Side-chain substitutions in a minibinder against a Chitinophagaceae aldolase domain

The target, a dihydroneopterin aldolase/epimerase domain-containing protein from Chitinophagaceae: MLTVSLDSIKLLAPHGLYPQEHILGNSFEVDVDVNLPDAQPWPFADYTLIQQTVTKIFNKEGQLLESFVYNIHSALKELFPVSITVRVAVRKLNPPMPGVVGYAQVCYEK

The starting minibinder, 86 residues long: SNSNKKKKNNITEEQFQKLLEEAKKRYREIYKKYGKETSPENEKNLERQIKTRYAFALDEPDYPVERFRKALEEFMDRIEKAVKGQ

The site on the target comprised a loop from Gln40 to Asp46, the following helix with Thr48, Leu49 and Lys56, and a neighbouring stretch from Glu78 to Val82. It was largely hydrophobic, with Asp46 and exposed backbone groups offering polar contacts. The binder's second helix lay across it, while the third approached the target's Phe44 and Asp46. All structures were computed, and each effect came from comparing predicted interfaces, with nothing measured.

The first design combined E41Y and N45Y in the second helix, and was predicted to diminish binding severely. In the parent sequence, Glu41 rested on the target's Val82 and Asn45 hydrogen-bonded to the backbone of its Phe44. The variant could not be placed reliably. Two added rings may have crowded the site, but their effects could not be separated.

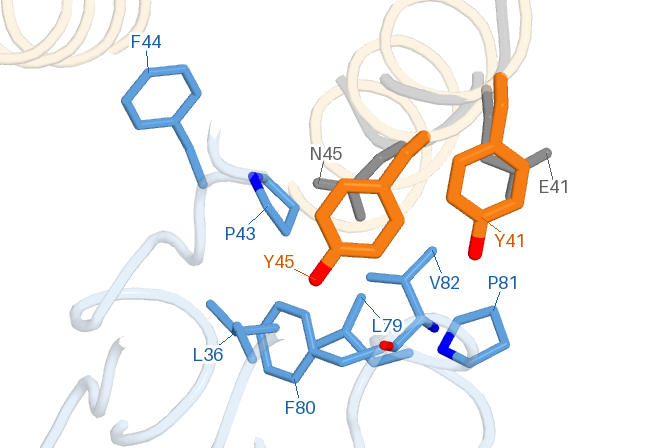
E41Y and N45Y overlaid on the parent's pose near target Phe44, Pro81 and Val82, with old side chains gray, new ones orange and target residues blue. Each close-up shows one of several predicted models, with close polar atoms joined by dashes; the text follows the consensus of the predictions, so the two can differ.

R53Y, further along that helix, was predicted to boost binding and entered the parent sequence. Arginine had formed a salt bridge with target Asp46, hydrogen-bonded to Thr48 and leaned on Leu49. Tyrosine hydrogen-bonded to Asp46 and the Leu49 backbone while still packing against Leu49. A rigid ring with a polar tip plausibly suited this border between an acid and a hydrophobic patch.

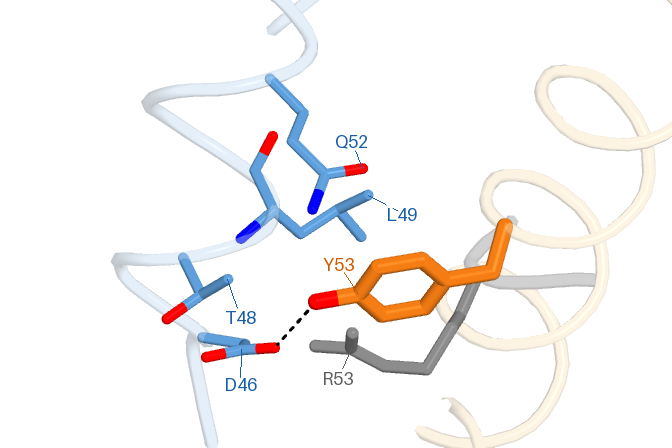
R53Y beside target Asp46, Thr48 and Leu49.

With I79V in the third helix, the modelled interface improved, and valine was kept. Both side chains packed against the target's Phe44, so the contacts did not explain the gain.

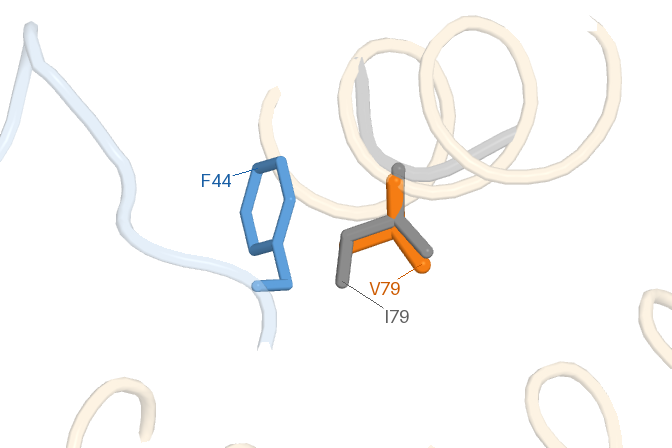
I79V beside target Phe44.

R48E, in the second helix, was expected to hurt. The parent's arginine lay against target Leu79 and Pro81 and hydrogen-bonded to the Leu79 backbone. Glutamate held only the Pro81 contact, and giving up Leu79 may have been the cost.

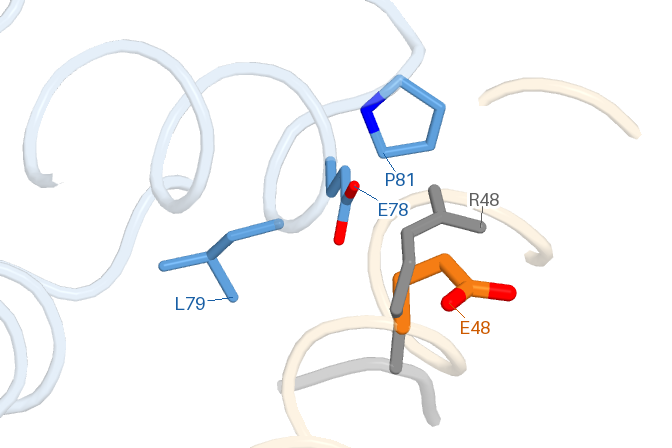
R48E with target Glu78, Leu79 and Pro81.

The modelled interface deteriorated sharply when Q49Y, R78N and Q86N were made together, leaving no trustworthy placement. Gln49 had hydrogen-bonded to the target backbone at Phe44 and Asp46 while nestling against Phe44, Leu49 and Phe80. The binder's Arg78 had paired with target Asp46, and its terminal Gln86 had touched Trp42. Any of these losses could have contributed.

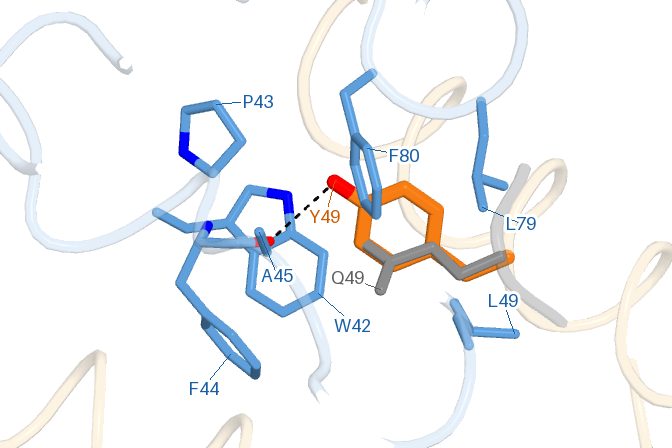
Q49Y among target Phe44, Ala45, Leu49 and Phe80.

Pairing N42V with N45W in the second helix was also predicted to diminish binding greatly. Valine touched target Pro41 but lost the asparagine's hydrogen bond to that residue's backbone. Tryptophan kept the bond to the Phe44 backbone and spread across target Leu36, Pro43, Phe44, Ala45, Phe80 and Val82. Broader contact did not make a better design here, though neither substitution was tested alone.

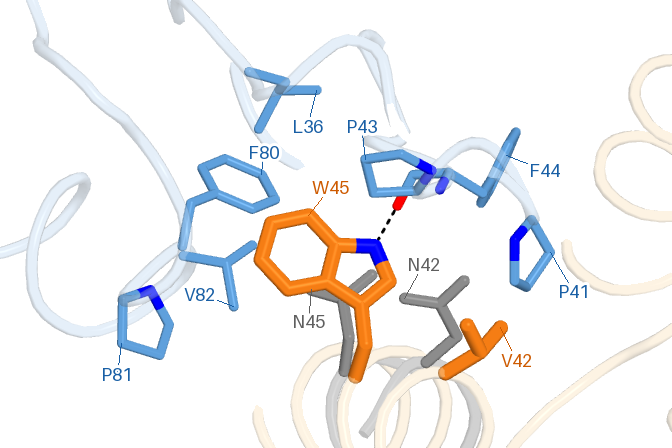
N42V and N45W near target Pro41, Pro43, Phe44 and Phe80.

R48Y was expected to hurt binding. Like glutamate, tyrosine retained target Pro81 but lost both the packing and the hydrogen bond at Leu79. Since a neutral residue also suffered, negative charge was unlikely to be the whole problem at this position.

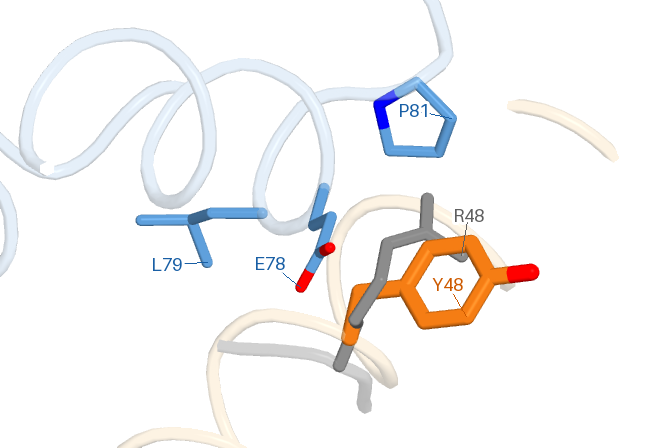
R48Y with target Glu78, Leu79 and Pro81.

R78H, in the third helix, was predicted to diminish binding drastically. Arginine had supplied a salt bridge to target Asp46 and packed against Thr48, whereas the histidine design settled into no dependable binding mode. Histidine is shorter and mostly uncharged, so it probably could not replace those interactions.

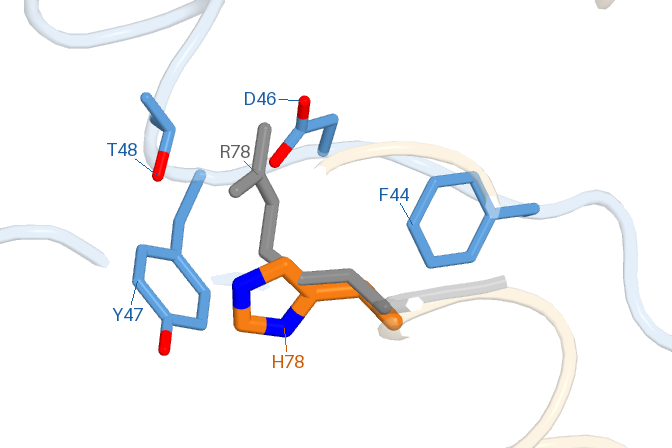
R78H overlaid on the parent's pose near target Phe44, Asp46 and Thr48.

V79M left the modelled interface essentially unchanged, and valine stayed. Methionine packed on target Phe44 just as valine had. Tolerance of this longer side chain suggested that valine's earlier advantage was not simply its small size.

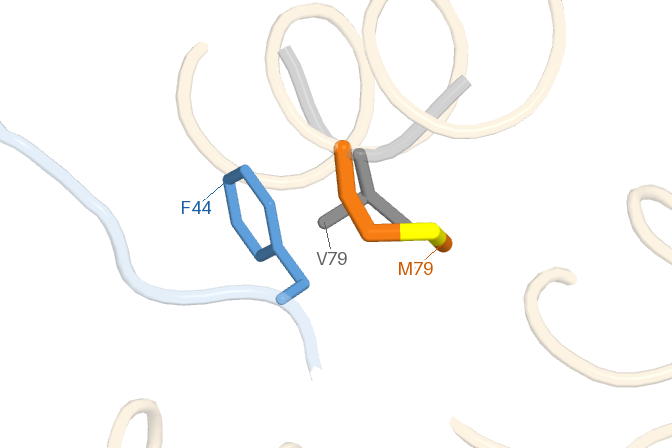
V79M beside target Phe44.

For T52E, in the second helix, the modelled interface deteriorated badly. Threonine had sat against the target's Leu49 and Leu79, and with glutamate the position of the binder became uncertain. Burying a longer, charged side chain between two leucines would probably be costly.

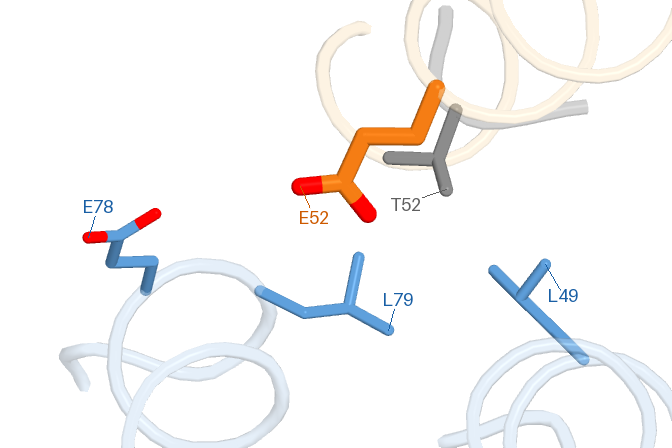
T52E overlaid on the parent's pose near target Leu49, Glu78 and Leu79.

A design with R48A, K51R and T52G was predicted to boost binding and became the parent sequence. Ala48 lacked arginine's hydrogen bond but, unlike glutamate or tyrosine, still packed on both Leu79 and Pro81 of the target. Gly52 only grazed the two leucines, and position 51 made no consistent contact before or after. The binder's Asn45 gained packing against target Pro81 and Val82. Smaller side chains may have let the helix seat more comfortably, but the gain belonged to the three substitutions together.

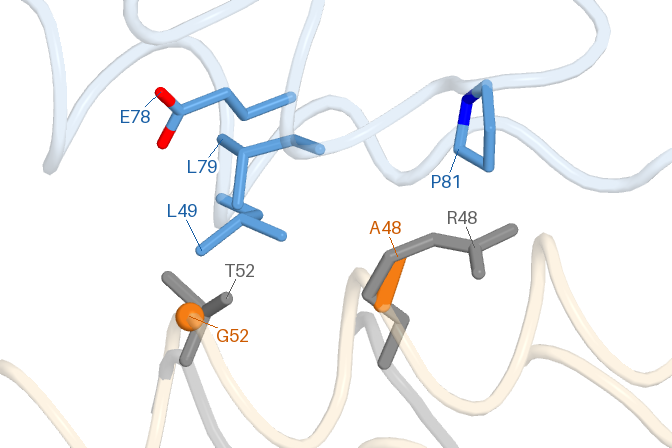
R48A and T52G facing target Leu49, Leu79 and Pro81.

K36F and A82H together were expected to help, and both were carried forward. In the loop after the binder's first helix, Lys36 had made no lasting contact, whereas phenylalanine packed against target Gln40 and Pro41. In the third helix, His82 kept alanine's contact with target Phe44, added packing on Trp42 and hydrogen-bonded to the Trp42 backbone. The binder's Asn42 lost its contacts, but the two rings apparently more than compensated, in unknown shares.

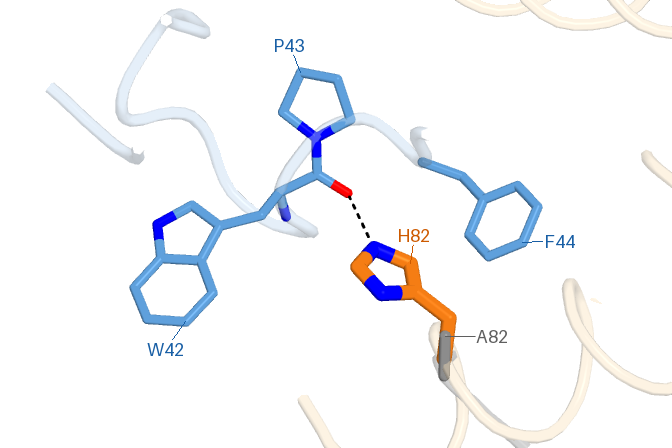
A82H beside target Trp42, Pro43 and Phe44.

Combining F36P with Q49W was predicted to diminish binding severely, and no credible complex emerged. Proline removed the ring that had covered target Gln40 and Pro41, while tryptophan displaced the glutamine that bonded to the backbone at Phe44 and Asp46. Both designs with an aromatic at binder position 49 had now fared poorly, although each carried other substitutions.

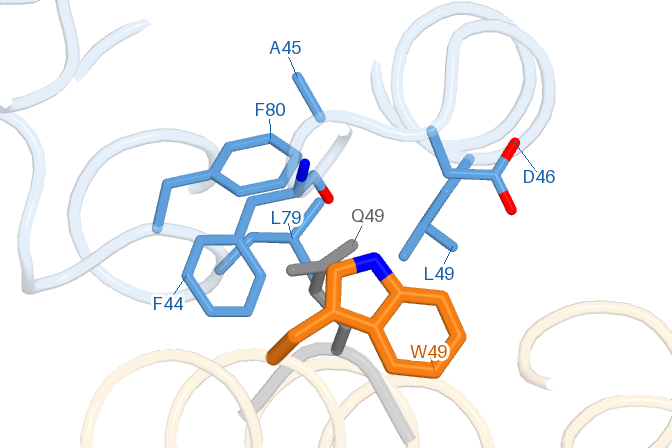
Q49W among target Phe44, Asp46, Leu49 and Phe80.

The modelled interface deteriorated with F75L and R78E in the third helix. Leucine preserved phenylalanine's contacts with target Phe44 and Asp46. Glutamate still touched Phe44 but lost the Asp46 salt bridge and the Thr48 contact, making it the likelier cause. The contacts did not explain why this design suffered less than R78H.

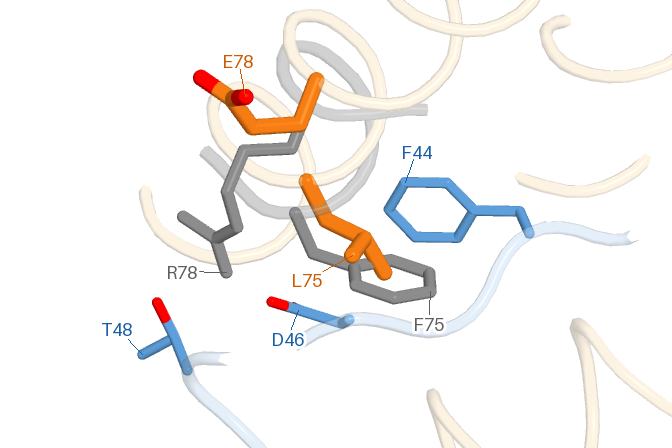
F75L and R78E near target Phe44, Asp46 and Thr48.

Y31F with Y53D was expected to hurt. In the first helix, phenylalanine packed on target Pro41 as tyrosine had. Asp53, however, merely brushed target Leu49 and Gln52, lost both of tyrosine's hydrogen bonds and brought a negative charge toward Asp46. That pointed to position 53, without proving it.

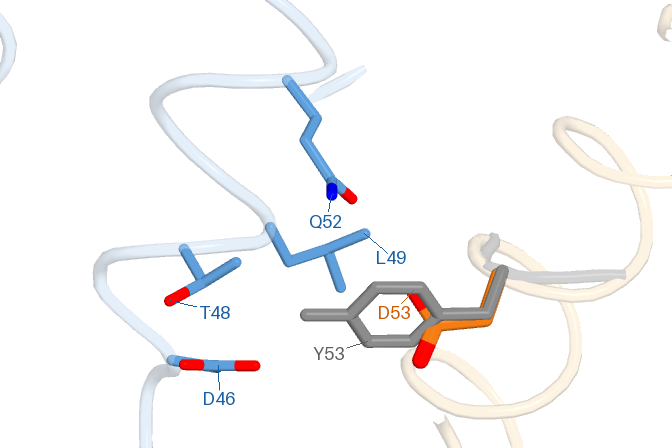
Y53D near target Asp46, Leu49 and Gln52.

F36Y was predicted to make little difference to binding, so phenylalanine remained. Either ring packed against target Gln40 and Pro41, and the hydroxyl added no new interaction.

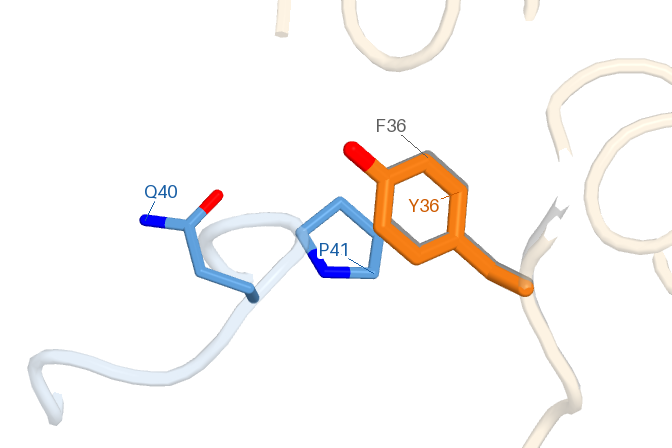
F36Y beside target Gln40 and Pro41.

With K44T in the second helix, the modelled interface held steady, and the parent sequence was retained. Threonine turned lysine's glancing contact with target Pro81 into proper packing, with no apparent benefit.

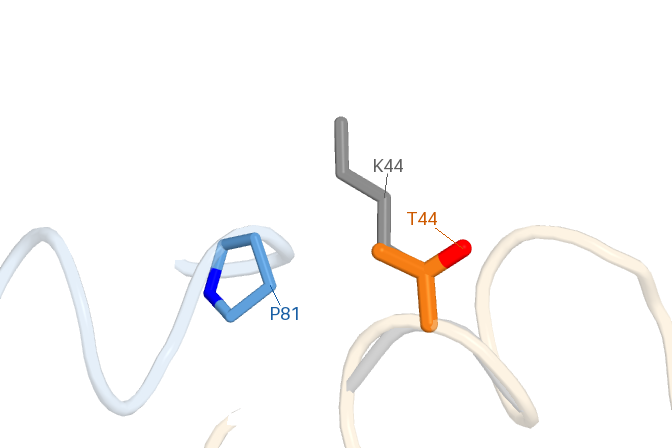
K44T beside target Pro81.

The best design carried K36F, R48A, K51R, T52G, R53Y, I79V and A82H. Its interface was confidently modelled, and it was predicted to bind far better than the starting minibinder.

Its sequence: SNSNKKKKNNITEEQFQKLLEEAKKRYREIYKKYGFETSPENEKNLEAQIRGYYAFALDEPDYPVERFRKALEEFMDRVEKHVKGQ

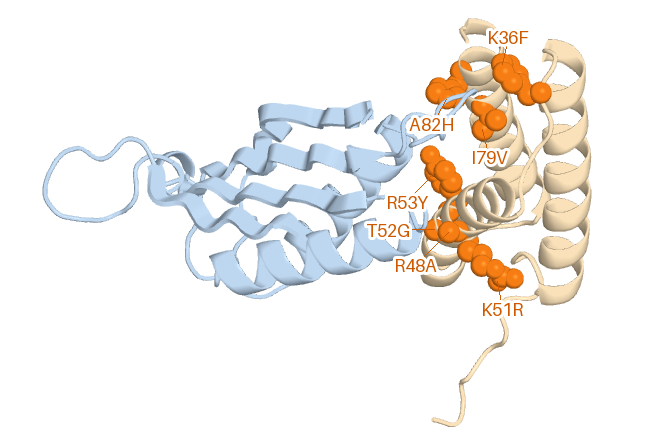
The final complex, with the target pale blue, the binder pale orange and side chains that differ from the start as orange spheres.

For this target, the predictions favored a binder that covered the Gln40 to Asp46 loop and satisfied its backbone. Binder Asn45 and Gln49 supplied backbone hydrogen bonds, while Phe or Tyr at 36 and His at 82, introduced as a pair in F36 and H82 form, covered the target's Pro41 and Trp42. Target Asp46 was best met by Arg78 and Tyr53, and target Phe44 by hydrophobic neighbours, including Phe75 and Val or Met at 79. Small residues at binder positions 48 and 52, adopted along with Arg51, suited the surface formed by target Leu49, Leu79 and Pro81. Binder Phe56 and Asp59 engaged the target helix around Lys56 but were never varied.

The predictions disfavored glutamate at binder positions 48 and 52, tyrosine at 48, and replacement of Arg78. They also argued against large aromatics at 45 or 49 and aspartate at 53, although that evidence came only from designs with several substitutions.